# A nanobody against threonylcarbamoyl-AMP synthase

The target, threonylcarbamoyl-AMP synthase from an Acidobacteriota bacterium: MIITLETIDDKSLNGIAACLKSGGVIAYPTDTIYGMGCLASDSRAIEKIFKLKARDETKPMSLLCSSHDMLSKYCQPLTPIKKDLLRRLLPGPYTFILSANGNVPPALVGEPRKTVGLRIPRHDFCISIANYLNEAIITTSVNRSGEIPLNDPLAIDASFGSDLDAIVIHEPPLGQSSTILDITGEMPILIRAGAGIWPLS

The starting nanobody: QVQLQESGGGLVQAGGSLRLSCAASGTTFSAFDFGWYRQAPGKERELVAGINRDGVTAYADSVKSRFTISRDNAKNTVYLQMNSLKPEDTAVYYCAANSEDMGYTPYWGQGTQVTVSS

Computed backbone of the complex, before any changes:
Amino acid sequence: MIITLETIDDKSLNGIAACLKSGGVIAYPTDTIYGMGCLASDSRAIEKIFKLKARDETKPMSLLCSSHDMLSKYCQPLTPIKKDLLRRLLPGPYTFILSANGNVPPALVGEPRKTVGLRIPRHDFCISIANYLNEAIITTSVNRSGEIPLNDPLAIDASFGSDLDAIVIHEPPLGQSSTILDITGEMPILIRAGAGIWPLS
Amino acid sequence: QVQLQESGGGLVQAGGSLRLSCAASGTTFSAFDFGWYRQAPGKERELVAGINRDGVTAYADSVKSRFTISRDNAKNTVYLQMNSLKPEDTAVYYCAANSEDMGYTPYWGQGTQVTVSS
């Protein structure tokens, strides 16, 4: 079912939130590209996403957070330097690889280093839905393994509409993947060049 | 297990050019994201340029417009074209490879020396 949002408020979010709480899998816009996701706490829905994408379970998917407070619930304690970096760049088109803590769903922990990918997208829907739920949601590209990620909601509906519980339309994404930075160590390491500017001037 | 071999370093006069190569073996090249880093004596290793598997690039401000990173998936090789070289570009240059499948731990080459004389 396609859901077009002109405004973001509790009324418009209520149906989408109920879908996610019922084990639903949705496609939704981000600041970078369309994501596919479910509630982070829903292990059955996470398994459904892995199967739907035919994704190798050793390839971790990331968590979408609404705030720095929510993000910090999924990683080991951050040094002041790392907190400052995250506050400068998030919300934004970045995925940060951090040391995972016990709140990360086991299927999303990067082995062997026990890592987690974390995002706060610069997108009103992403911030609002995760904040409304007070819980992170899964974020991964909308594709089957080996295929080009879809970023057009009509194309997503044509390819995945029977497998998705909702497809959200709101502000369209930029069309480039996120920049991935590993900050588990003392120095940031660029893992993937993307939409986020790096290095900073 | 990924192995990276840098080449193309050497001594060059200021204003000159060099092309570094990084040959990758031991895995599927097209699935990897790559970067060039450099380390001058007494300094920390710093990013020079990065290129993802889709060809999206990133550059340090100090090398922007002078350096170009590229990849040739058919030859399993990443290149760094360095133009308008300056004495402050003198460093050991390292190739790095990353993949989601490997827990985001980079693989490093052994490095190649670039020395720019005035």

The site includes the target's strand L190–R192, the loop that follows from A193, and loops around K59 and R113. The binder's framework, CDR1 and CDR2 meet the strand and the following loop, while CDR3 reaches toward target I97. Numbering is sequential along each chain, not by an antibody scheme.

Every structure and effect on binding here comes from computation rather than experiment. Each round modifies the running best, initially the starting nanobody, and only improvements carry forward.

## CDR3 and CDR1 against the strands

Round 1 makes Y104N in CDR3, and the predicted effect is negative. The tyrosine rests against target I97 and I180, whereas the asparagine variant cannot be placed reliably. A small amide is probably a poor replacement for a ring beside these nonpolar side chains.

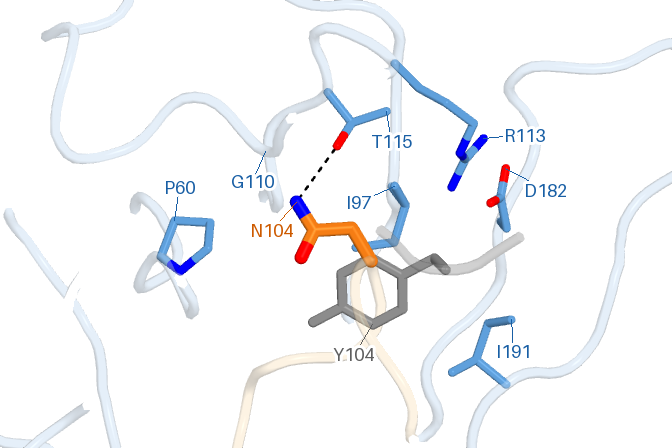
Y104N, with the old side chain gray, the new one orange and target residues blue, including P60, I97 and I191. Each close-up shows one of several predicted models, with close polar atoms joined by dashes; only those that persist from model to model count as bonds in the text.

In round 2, D33L in CDR1 decreases predicted affinity. The aspartate lies against target R192, and with leucine no dependable binding arrangement emerges. This spot may need a polar group.

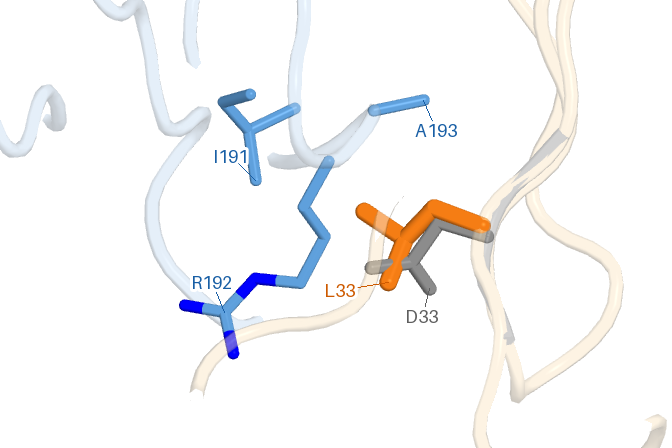
D33L laid onto the earlier pose, beside target I191, R192 and A193.

## CDR2 and CDR1 around target A193

Round 3 brings A58L to CDR2, and the design is predicted to bind much more tightly. Alanine only grazes target L190, A193 and W198; leucine nestles against all three and reaches I197. The binder shifts, bringing its framework L47 against target W198 too. Leucine appears to fill a hydrophobic space that a methyl group leaves open, and it enters the running best.

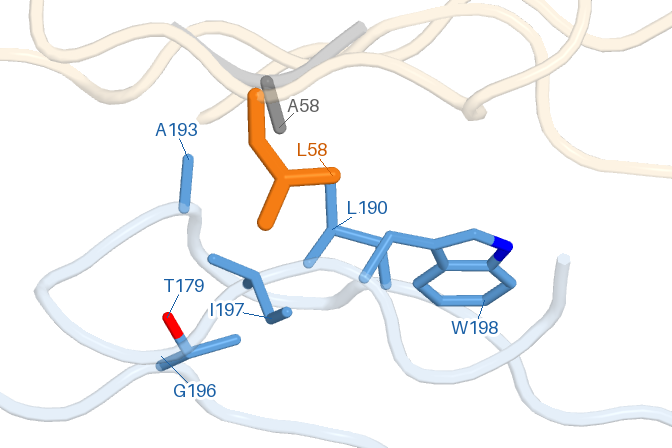
A58L among target L190, A193, I197 and W198.

With L58Y in round 4, computed binding goes down sharply. Tyrosine keeps target L190 and A193 but loses I197 and W198, and the binder sits differently. Its long, rigid ring probably fits this patch less well than leucine's branched end.

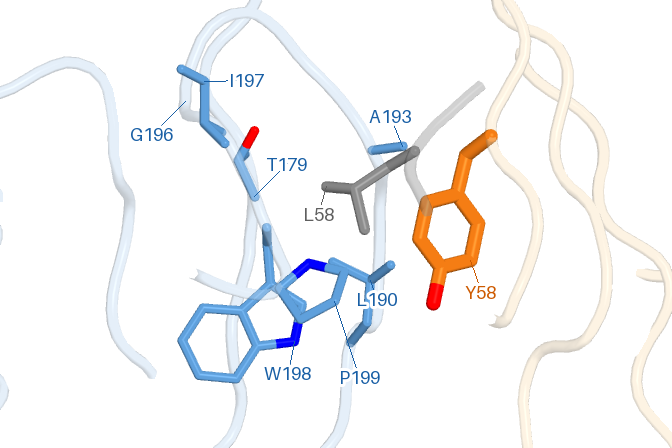
L58Y with target L190, A193, I197 and W198.

Round 5, D33Y, is predicted to be very damaging. Contact with target R192 gives way to a faint touch on A193 as the binder reorients. Tyrosine has a polar tip, so size seems to matter here as well as polarity.

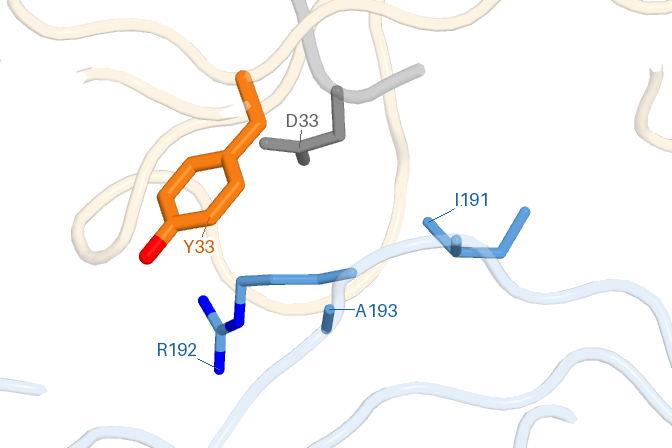
D33Y beside target I191, R192 and A193.

## CDR3 and the charged loops

Round 6 tries M102R, which is predicted to be tolerated. Both side chains skim target E111 and P112, and arginine also brushes T58. Binder Y104 gains contact with target P60 but loses a backbone hydrogen bond to R113. These changes may offset each other, and methionine stays.

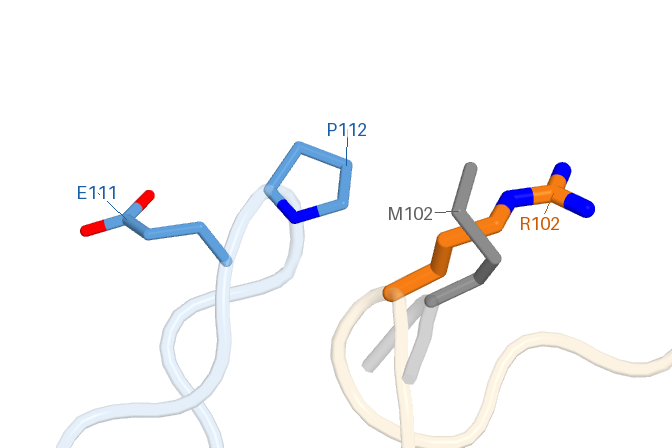
M102R near target E111 and P112.

The predicted effect of G103D, in round 7, is strongly negative. The glycine backbone hydrogen-bonds to target R113, while the variant has no convincing placement. Repulsion from nearby target E111 is one possible cause.

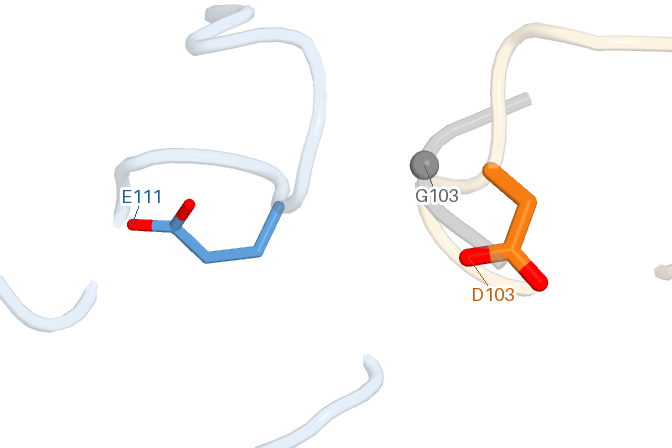
G103D laid onto the earlier pose, near target E111.

Round 8 combines E100Q and D101F, and predicted affinity decreases steeply. In the running best, binder E100 lightly touches target R55, P60 and R192, and binder D101 forms a salt bridge with target K59. The variant's position is uncertain. Removing two negative charges from a basic neighbourhood is plausibly costly, but neither substitution can be singled out.

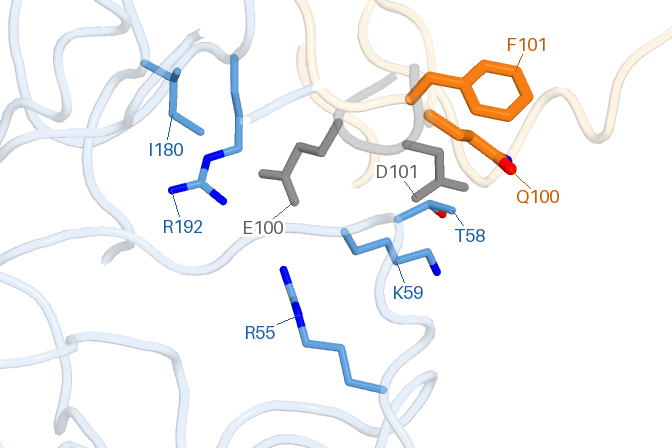
E100Q and D101F laid onto the earlier pose, with target R55, K59 and R192.

## CDR2 and the A193–W198 loop

In round 9, the L58P variant is predicted to bind far more weakly. Like tyrosine, proline retains target L190 and A193, loses I197 and W198, and changes how the binder sits. It probably lacks leucine's reach and may also strain the backbone, so being nonpolar seems insufficient.

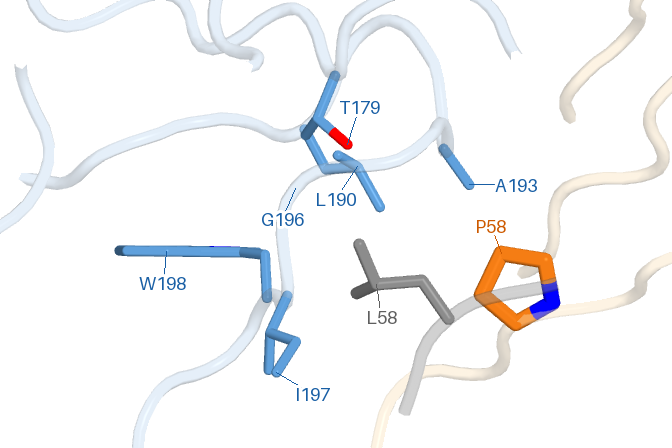
L58P among target L190, A193, I197 and W198.

Round 10 introduces N52W, and computed binding goes down a long way. Asparagine lies against target A193 and hydrogen-bonds to its backbone. Tryptophan yields no trustworthy arrangement, presumably because its bulky ring cannot reproduce that close polar contact.

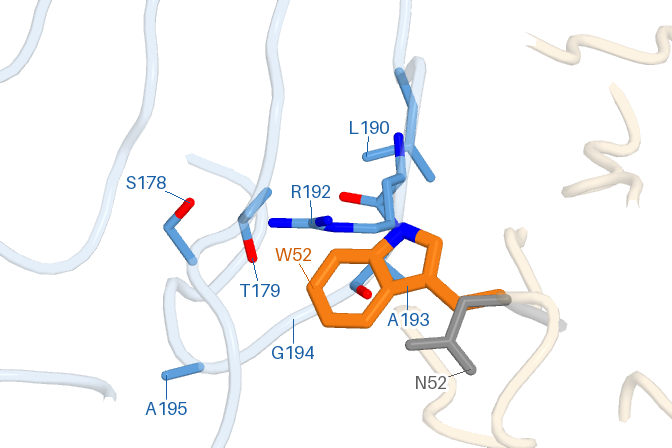
N52W laid onto the earlier pose, with target R192, A193 and G194.

## CDR3 and CDR1, between the loops and the strand

M102S, in round 11, is predicted to be highly damaging. The binder adopts another orientation, with serine grazing target R55 and K59 instead of E111 and P112. Since arginine is tolerated, length may matter, although methionine's light contacts do not explain so large a loss.

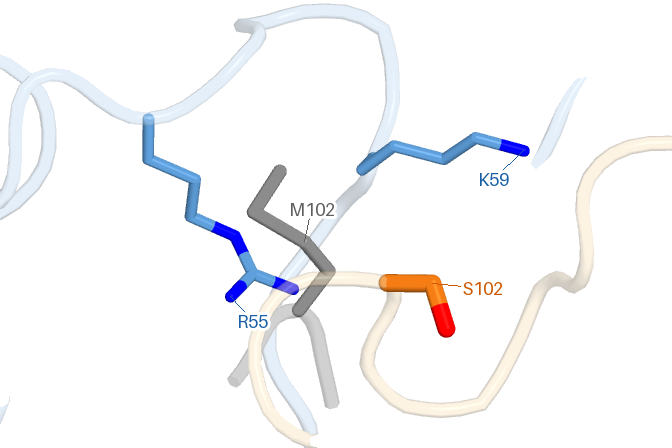
M102S near target R55 and K59, with the old binder laid onto the new pose.

Round 12 makes D33N, and predicted affinity increases. Asparagine keeps the contact with target R192 and adds a hydrogen bond to the backbone of I191. Elsewhere, binder E100, Y104 and W108 gain contacts with target R192, P60 and M187, respectively. Unlike leucine or tyrosine, asparagine preserves aspartate's compact polar shape, and its amide can donate a hydrogen bond, which likely explains the gain. N33 joins L58 in the running best.

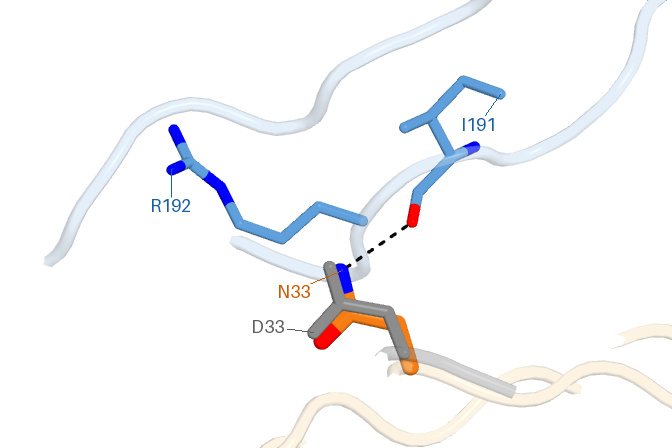
D33N beside target I191 and R192.

## CDR3 around target K59 and R113

Round 13 pairs N98A with G103Y, leaving computed binding about level. Alanine still touches target I191 but lacks asparagine's hydrogen bond to the L190 backbone. Tyrosine meets target G110, replacing glycine's backbone bond to R113. Binder Y104 also loses its contacts with target P60, I97 and R113. The new packing may compensate, but the separate effects are unknown, and neither substitution is kept.

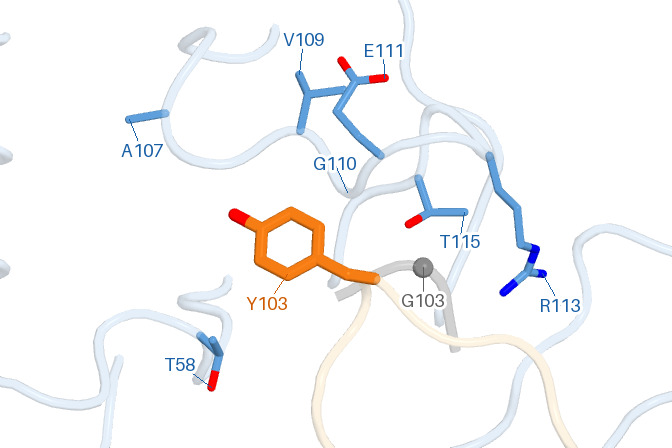
G103Y with target G110, E111 and R113.

In round 14, S99I is predicted to be tolerated, without a gain. Serine's backbone hydrogen bond to target K59 disappears, and isoleucine finds no lasting partner. That bond apparently contributes little. The running best keeps serine.

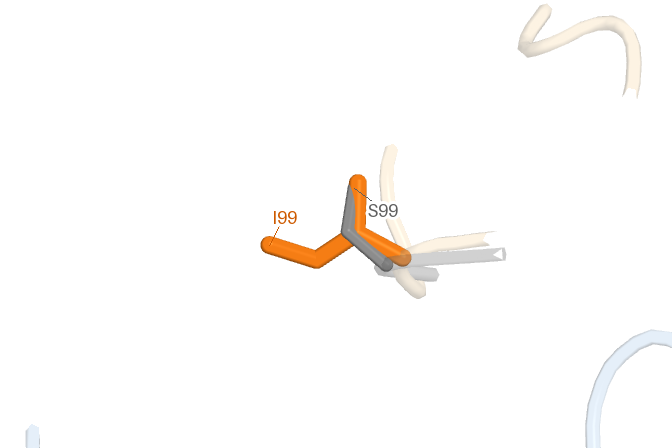
S99I, with no target residue close enough to be drawn.

Round 15 combines Y104H and T105R, which together are predicted to be advantageous. Tyrosine contacts target P60, I97 and I191, with a backbone bond to R113; histidine lies against P112 instead. Arginine rests on target R113, which threonine only brushes, although this brings like charges together.

The rest of CDR3 adjusts. Binder N98 moves its hydrogen bond from the backbone of target L190 to that of I191, binder E100 and M102 gain target I191 and I97, respectively, and binder G103 loses a backbone bond to target R113. The benefit may come from this rearrangement and cannot be assigned to either substitution alone. Both carry forward.

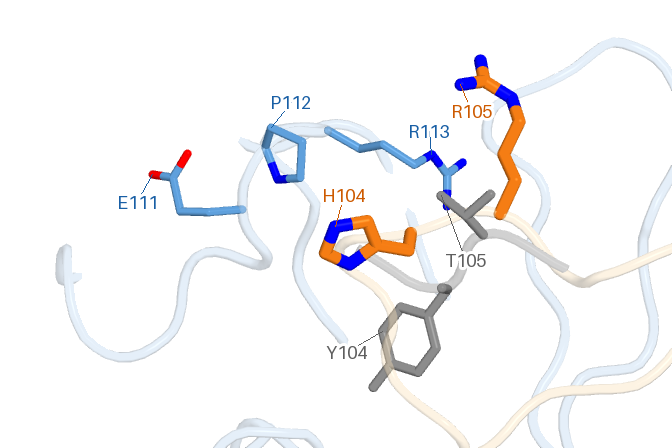
Y104H and T105R near target E111, P112 and R113, with the old binder laid onto the new pose.

## CDR2 over target L190

With G50V in round 16, the design is predicted to bind more weakly. Glycine scarcely reaches target L190 and A193, while valine sits against L190. Binder N52, E100 and H104 gain contacts, but binder N33, L47 and V56 lose their packing against target R192, W198 and G194, respectively. The added bulk may wedge these neighbours away, and glycine stays.

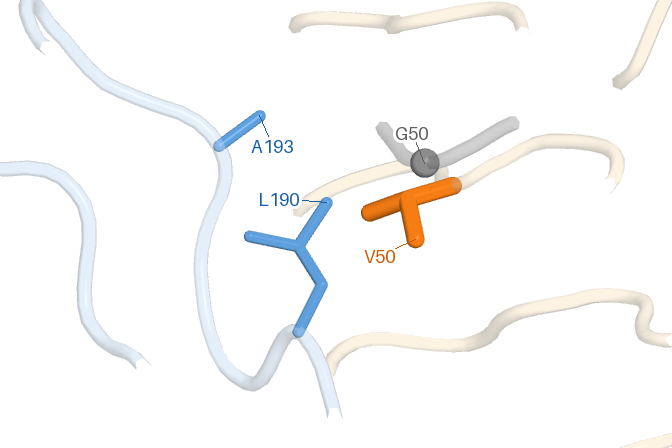
G50V beside target L190 and A193.

## The whole interface

The overall best carries D33N, A58L, Y104H and T105R, and is predicted to bind much more tightly than the start: QVQLQESGGGLVQAGGSLRLSCAASGTTFSAFNFGWYRQAPGKERELVAGINRDGVTLYADSVKSRFTISRDNAKNTVYLQMNSLKPEDTAVYYCAANSEDMGHRPYWGQGTQVTVSS

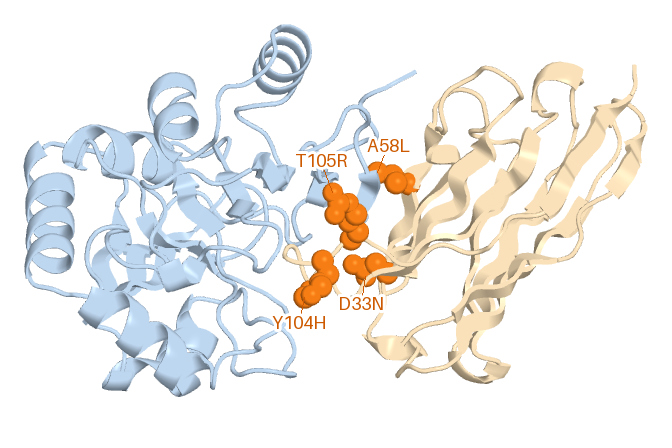
The final complex, with the target pale blue, the binder pale orange and side chains that differ from the start as orange spheres.

The predictions favor a binder that covers the target's hydrophobic patch at L190, A193, I197 and W198, using leucine at position 58 supported by L47. Beside that patch, they favor hydrogen bonds to the target's backbone: compact amides at binder positions 33 and 52 reach I191 and A193. Binder Y37, never varied, adds a bond to target L190.

In CDR3, they favor keeping the acidic pair E100 and D101, with E100 ending in a salt bridge to target R192. They also prefer a long side chain at 102, where methionine finally lies among target P60, I97 and T115–G117, and histidine at 104 together with arginine at 105.

They argue against bulk at binder positions 33, 50 and 52, tyrosine or proline at 58, serine at 102, aspartate at 103 and asparagine at 104.